Reading the interface between a minibinder and a BrnT family toxin

The target was a BrnT family toxin from Pseudomonadota, the toxin half of a bacterial toxin-antitoxin pair. Its sequence was: MSDGIELEWNEDKRQATLADRGLDFADVALIDWDAALTLEDTRRPYPETRYITVAPIRDRLCVVAWCWRGDVLRVISLRKANAREERKYG

The site lay mainly across the target's strands and adjoining loops, where a hydrophobic face was accompanied by several arginines. The binder was a helical protein of 77 residues, which began as: QSVFDLLGGDMLRELKRKSRLFAAYVNQGAEGGEEDDDDRVDVDSMLRWFERNEELVRSFFRFFDRFIAPAIRRRQQ

Modelled complex:
């Protein structure tokens, strides 16, 4: 039996993302982290180390921004990699 | 000895080229930029991370070929 990664997030942001993008922060638990690509985000002097993970979730390539809060993975944002072009190809 | 010296010139050029294509592709979903600015992929940040992580470079090439290259080709149709 293996332990899963515990997740957290700002609930208002989770609901807004779900409403605006149709993506649920809770689905980050579905990521196969061994197949994902995780990069450290050093664009800014963030107060904590931030990461960007690119991975398929439910057959869509997604981009997750996150950081560690203790042993908990805090989801900062979740979006599709190429949301703009999906509507053009209908 | 840096990871980039171990790669050699041809492979380093290919890493940089694929990194730019990767960033361009995955950043298309970052509308507006202001609220979601923190989830944009920056090529310079990627290369700094790669320089410290040789195994990540190999994983990136496989991830790119598996997920990114096919998606880019489909969108060009």
């Amino acid at each position: 039996m293996s332990d899963g990664i515990e997740l957290e997030w700002n609930e208002d942001k989770r609901q807004a993302t779900l409403a605006d993008r149709g993506l649920d922060f809770a689905d980050v638990a579905l990521i196969d982290w061994d197949a994902a690509l995780t990069l450290e985000d050093t664009r800014r002097p963030y107060p904590e180390t931030r990461y960007i993970t690119v991975a398929p979730i439910r057959d869509r390539l997604c981009v997750v921004a996150w950081c560690w809060r203790g042993d908990v993975l805090r989801v900062i944002s979740l979006r599709k990699a190429n949301a703009r072009e999906e509507r053009k190809y209908g | 000895q840096s990871v980039f010296d171990l790669l050699g010139g041809d492979m380093l050029r290919e890493l940089k080229r694929k990194s730019r294509l990767f960033a361009a592709y995955v950043n298309q979903g970052a509308e507006g930029g202001e609220e979601d600015d923190d989830d944009r992929v920056d090529v310079d940040s990627m290369l700094r991370w790669f320089e410290r992580n040789e195994e990540l470079v190999r994983s990136f090439f496989r991830f790119f070929d598996r997920f990114i290259a096919p998606a880019i080709r489909r969108r060009q149709q």

At the outset, binder F22, F60, F63 and F67 covered a nonpolar patch around target L37, V54 and P56. An acidic stretch, binder D36 to D39, met target R21, R43, R44, R50 and R79, while the binder's second helix lay against target R79 to N82. Each round tested one mutation on the incumbent, the best design up to that point. All structures and binding effects described here were computed, and none was measured in a laboratory.

Round 1 changed F to P at position 63, in the binder's fifth helix, where the ring rested on target A36, L37 and V54. Predicted binding was greatly reduced, and no reliable bound arrangement emerged. Proline lacks both an aromatic ring and the backbone NH that a helix uses for hydrogen bonding, so it probably damaged the packing and the helix together.

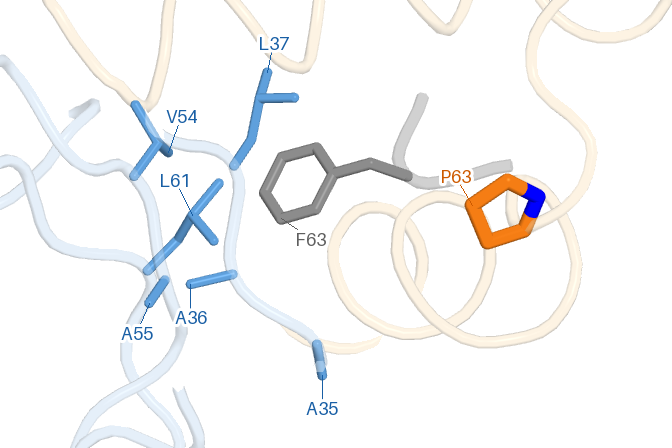
F to P at position 63 is overlaid on the earlier pose near target A36, L37 and V54, with the old side chain gray, the new one orange and target residues blue. Here and below, any dashes link polar atoms that lie close in one sampled model; the discussion ignores those that don't recur across predictions.

Round 2 tried Q to E at position 28, a second-helix residue lying against target N82. The mutation was predicted to be neutral and was not kept. The glutamate hydrogen-bonded to target N82 and touched R84, but losses elsewhere, including the salt bridge from binder D38 to target R50, may have offset those gains.

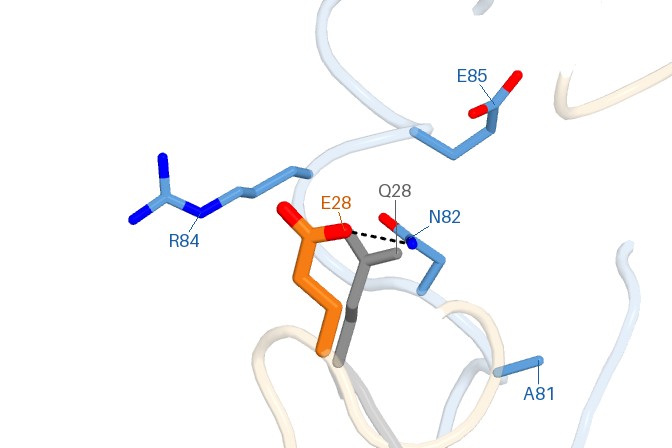
Q to E at position 28 is shown beside target N82 and R84.

In round 3 came E to Q at position 31, a loop residue that only grazed target R84. This was predicted to be strongly deleterious, and the binder could not be placed with confidence. Losing a negative charge near a basic surface may have mattered, but the sparse direct contact did not explain so large an effect.

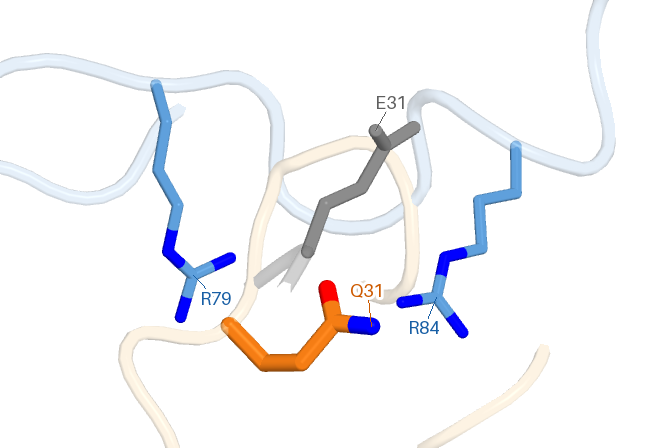
E to Q at position 31 is overlaid on the earlier pose, with target R79 and R84.

Round 4 changed V to E at position 26, in the second helix. The valine sat against target A81, and its backbone hydrogen-bonded to target R79. Predicted binding was sharply reduced, with no dependable model of the complex. A longer, charged side chain was probably hard to accommodate in a space suited to a small nonpolar one.

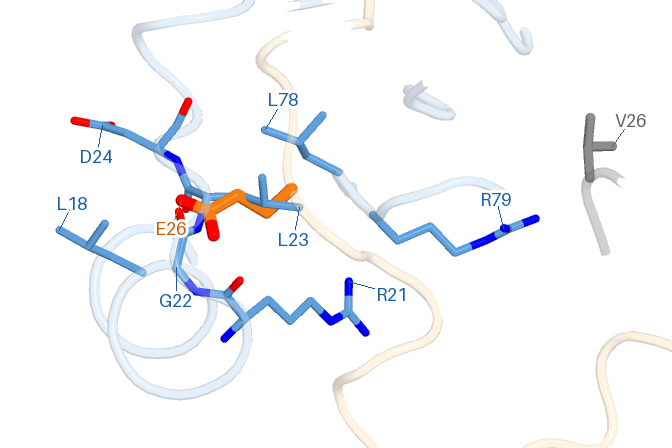
V to E at position 26 is overlaid on the earlier pose, with target residues including R21, L78 and R79.

Round 5 made D to T at position 39, in the third helix. The aspartate hydrogen-bonded to target S77 and held target R79 through a salt bridge, packing and a backbone hydrogen bond. Predicted binding was improved, and this variant became the incumbent. Threonine gave up the salt bridge but still hydrogen-bonded to target R79, and it nestled against target V63, A65 and S77. Its methyl and hydroxyl groups probably matched this partly nonpolar spot better than a carboxylate, which is costly to remove from water.

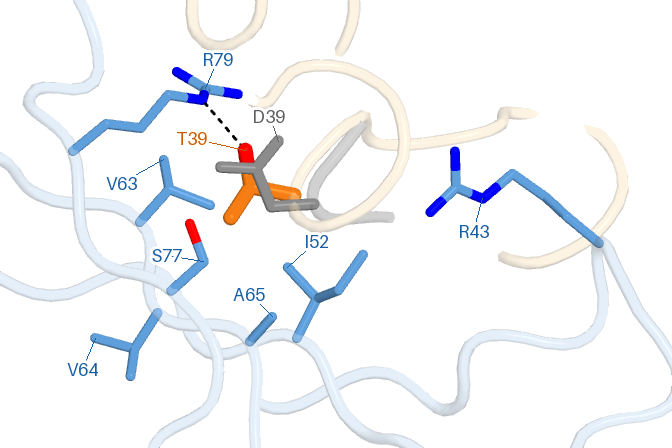
D to T at position 39 is shown among target V63, A65, S77 and R79.

Round 6 tested F to Y at position 63, the ring lying on target A36, L37 and V54. The change was predicted to be deleterious. Tyrosine retained that packing and added hydrogen bonds to the backbone of target V54 and A55, while binder Y25 lost one to target E85. The new bonds may not have repaid the cost of burying a hydroxyl on a hydrophobic patch.

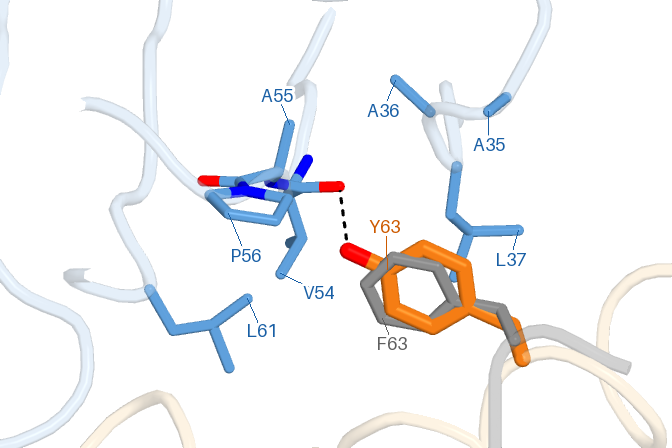
F to Y at position 63 appears with target A36, L37, V54 and A55.

Round 7 changed E to D at position 35, a third-helix residue in faint contact with target K13, R21 and S77. Predicted binding was essentially unchanged, so the incumbent stayed. The shorter acid formed a salt bridge with target K13 and a backbone hydrogen bond to target S77. Binder R48 meanwhile lost its hydrogen bond to target T42, perhaps cancelling the benefit.

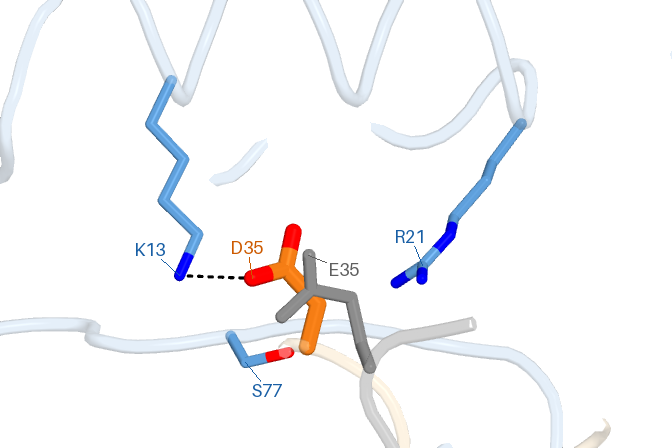
E to D at position 35 is shown near target K13, R21 and S77.

The mutation in round 8 was V to I at position 41, a loop residue that brushed target L39 and I52. It was predicted to be neutral and was set aside. Isoleucine made fuller contact with target I52, but one extra carbon apparently added too little to matter.

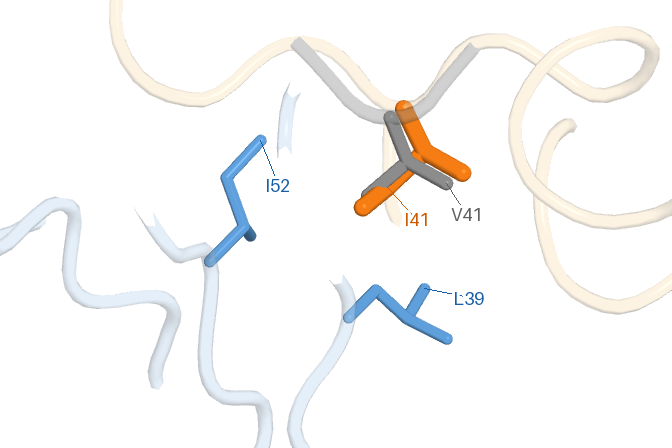
V to I at position 41 appears beside target L39 and I52.

Round 9 made F to Y at position 67, where the fifth helix met target P56 and L61. Predicted binding stayed about level, and phenylalanine was retained. Tyrosine kept both contacts and also reached target Y89. This part of the patch seemed to tolerate a hydroxyl more readily than the part under binder position 63.

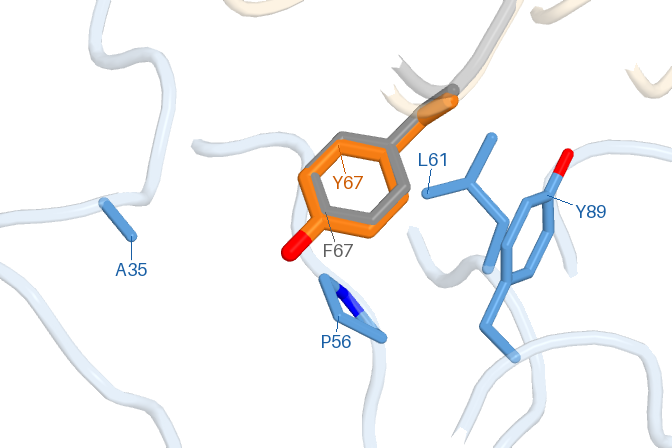
F to Y at position 67 is shown with target P56, L61 and Y89.

Round 10 changed R to Q at position 75, near the end of the fifth helix, where the arginine lay against another positive side chain, target R84. The mutation was predicted to be beneficial and joined T39 in the incumbent. Glutamine only skimmed target N82, while binder D37 gained salt bridges to target R43 and R44. Since the new side chain touched so little, relief of charge repulsion was the likely reason.

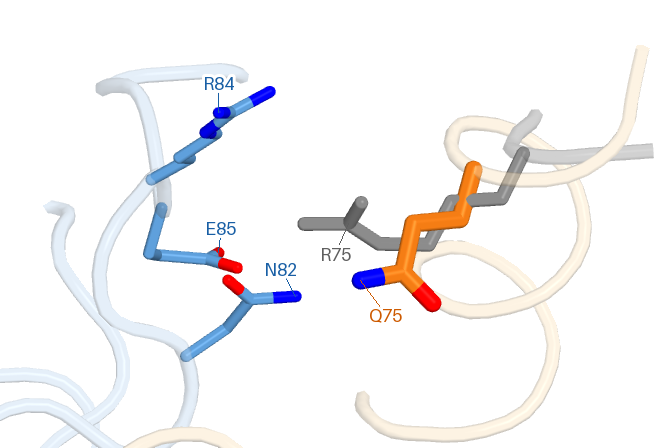
R to Q at position 75 appears near target N82, R84 and E85.

Round 11 tried F to I at position 63, whose ring now covered target A36, L37, V54 and A55. Predicted binding was severely reduced. Isoleucine touched target L61 instead, and binder V26, Q28 and A30 lost their packing on target A81, N82 and R79. A branched aliphatic group presumably could not replace the broad, flat ring, leaving the binder seated differently.

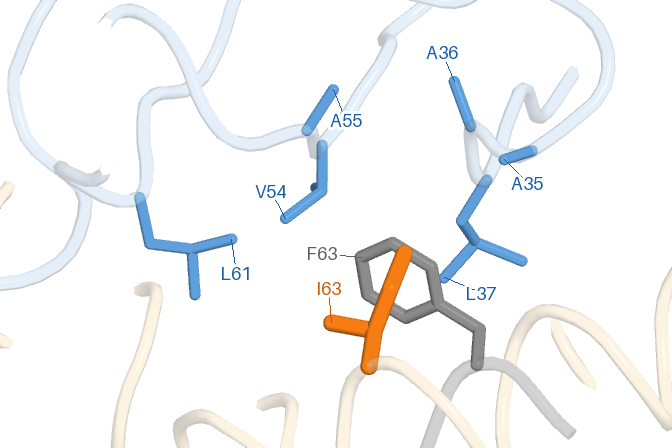
F to I at position 63 is shown with target L37, V54, A55 and L61.

In round 12 the change was I to S at position 68, a fifth-helix residue in marginal contact with target L61. It was predicted to be deleterious. Serine made no consistent contact with the target. So small a loss at the interface explained little, and the isoleucine may instead have supported the binder's own fold.

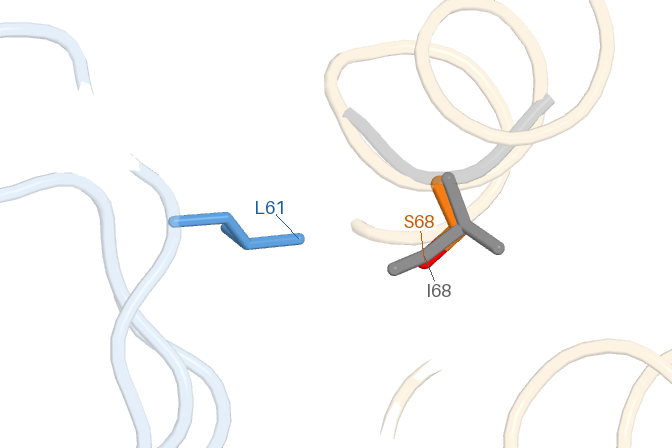
I to S at position 68 appears with target L61.

Round 13 made W to N at position 49, in the fourth helix, where tryptophan leaned on target L39 and E40. Predicted binding was improved, and N49 was carried forward with T39 and Q75. Asparagine kept both contacts and hydrogen-bonded to the backbone of target E40, as binder S45 now did too. Binder Y25 and N27 gained hydrogen bonds to target N82 and R79, although binder M46 left target L39. A small amide probably suited the available backbone groups of this strand better than a bulky indole.

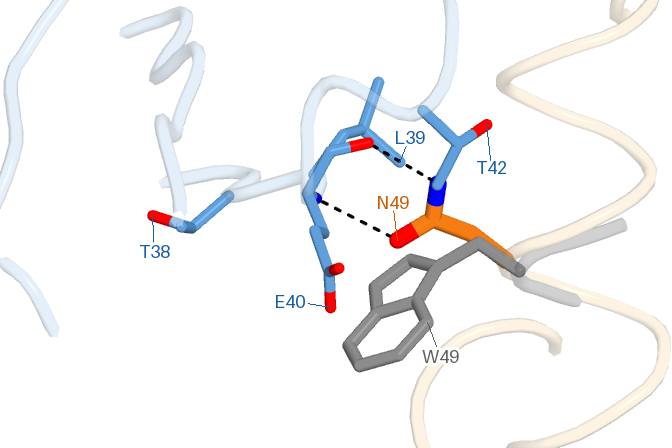
W to N at position 49 is shown alongside target L39, E40 and T42.

Round 14 tested Q to S at position 28, which still rested on target N82. The effect was predicted to be neutral, and glutamine remained. Serine hydrogen-bonded to target N82, as did binder Q75, while binder Y25 lost its bond there. As with glutamate, polar contacts seemed to be exchanged without net gain.

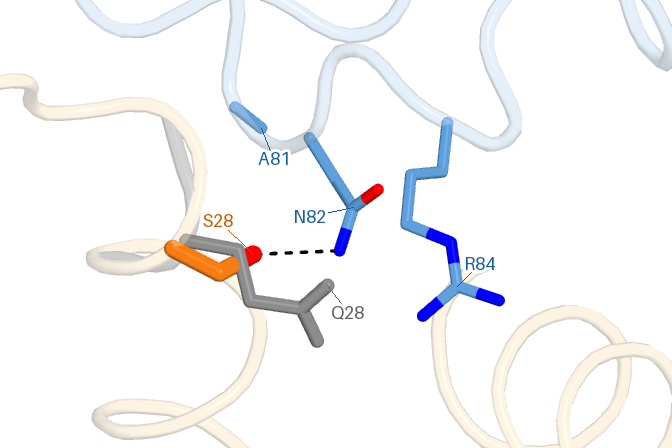
Q to S at position 28 appears near target A81, N82 and R84.

Round 15 changed D to Y at position 36, a third-helix residue paired with target R21 in a salt bridge. Predicted binding was about the same, and the incumbent stood. Tyrosine found no lasting partner on the target, which suggested that the bridge had contributed little, as is common for ion pairs exposed to water.

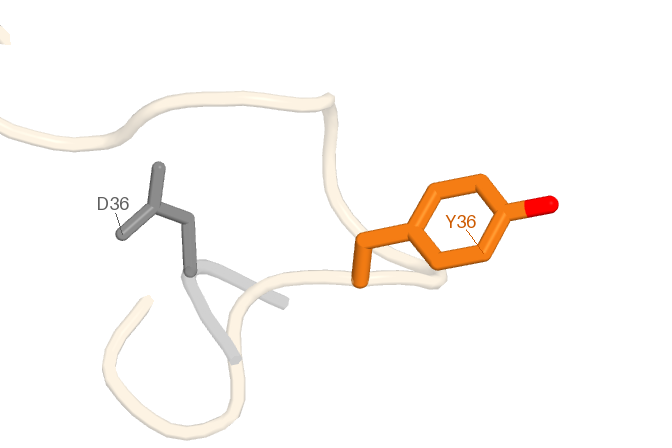
D to Y at position 36 is shown with the old binder overlaid on the new pose and no target residue close enough to draw.

Round 16 brought R to V at position 48, in the fourth helix. The arginine lay against target T42 and hydrogen-bonded to its side chain and backbone. This mutation was predicted to be neutral and was not adopted. Valine preserved only the packing, so those hydrogen bonds appeared dispensable.

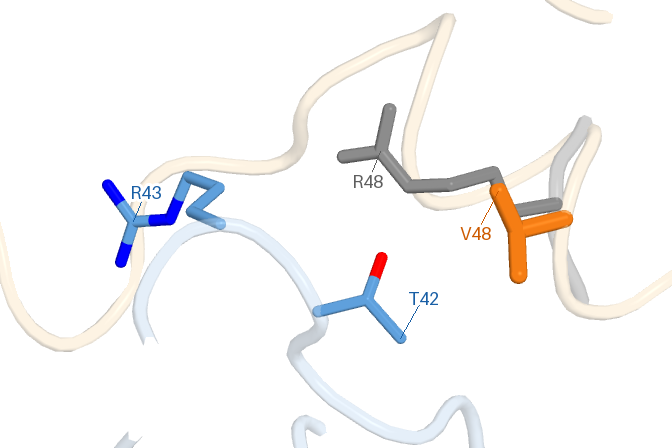
R to V at position 48 appears beside target T42 and R43.

Round 17 tried V to Y at position 26, where valine still touched target A81 and bonded through its backbone to target R79. The mutation was predicted to be highly deleterious. Tyrosine kept those contacts and reached target V54 and V63, but the backbone hydrogen bond between binder G29 and target A81 disappeared, as did the bond from binder N27 to target R79. The ring probably displaced the end of the second helix. Together with the glutamate result, this pointed to a need for a compact side chain.

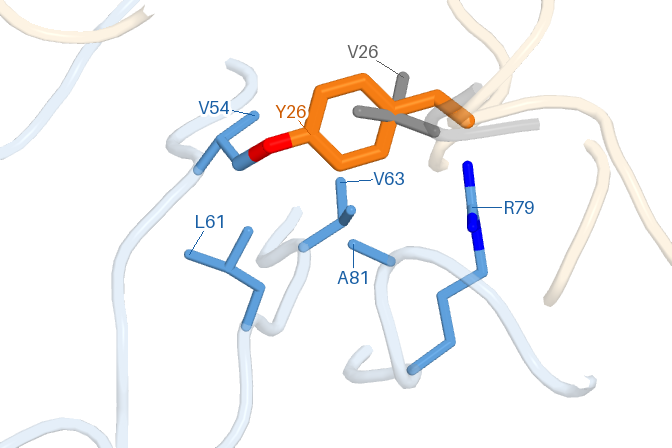
V to Y at position 26 is shown among target V54, V63, R79 and A81.

Round 18 changed D to E at position 37, a third-helix residue joined to target R43 by a salt bridge and a backbone hydrogen bond. Predicted binding was effectively unchanged, and aspartate was kept. Glutamate made the same interactions, likely because the flexible arginine could adapt to either length of acid.

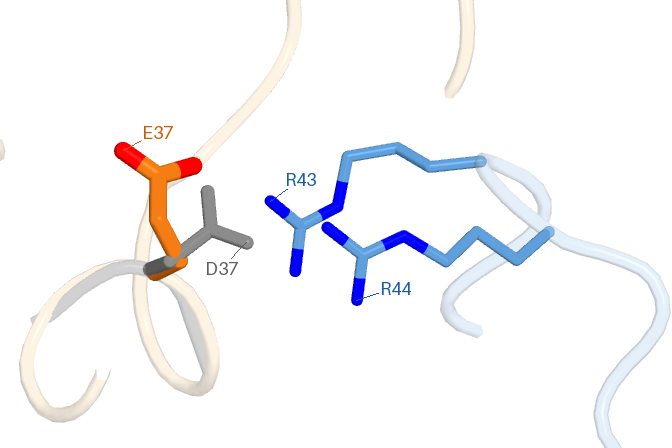
D to E at position 37 appears with target R43 and R44.

The best design overall was the incumbent from round 13, carrying D to T at position 39, W to N at position 49 and R to Q at position 75. Its predicted binding was greatly improved over the start, and its interface was modelled with confidence. Its sequence was: QSVFDLLGGDMLRELKRKSRLFAAYVNQGAEGGEEDDDTRVDVDSMLRNFERNEELVRSFFRFFDRFIAPAIRRQQQ

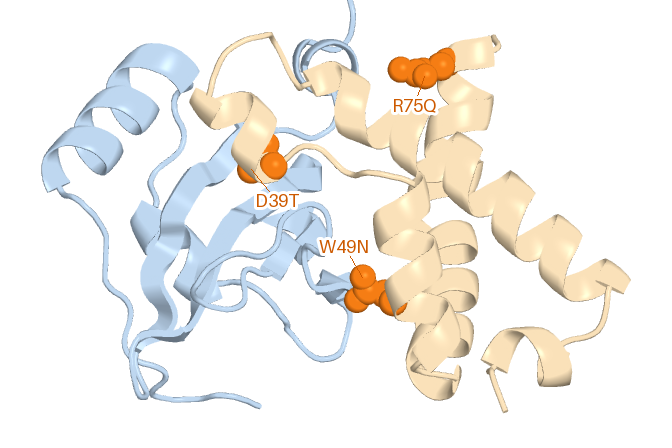
The final complex is shown with the target pale blue, the binder pale orange and the side chains that differ from the start as orange spheres.

Taken together, the predictions favored a binder that covered the target's hydrophobic patch with aromatic rings. Binder position 63 called for phenylalanine over tyrosine, isoleucine or proline, whereas position 67 accepted tyrosine as well. Binder F22 and F60 shared this patch but were not varied. A compact valine was preferred at binder position 26, beside the backbone bonds to target R79 and A81. Small, uncharged polar residues suited two other places, threonine at binder position 39 against target V63, A65 and R79, and asparagine at binder position 49 along the backbone of target E40.

The predictions also favored keeping binder E31 and I68, despite their slight contacts, and left some freedom at binder positions 28, 35, 36, 37, 41 and 48. They argued against a positive charge facing target R84, a bulky or acidic group at binder position 26, and any assumption that an extra hydrogen bond or salt bridge must help.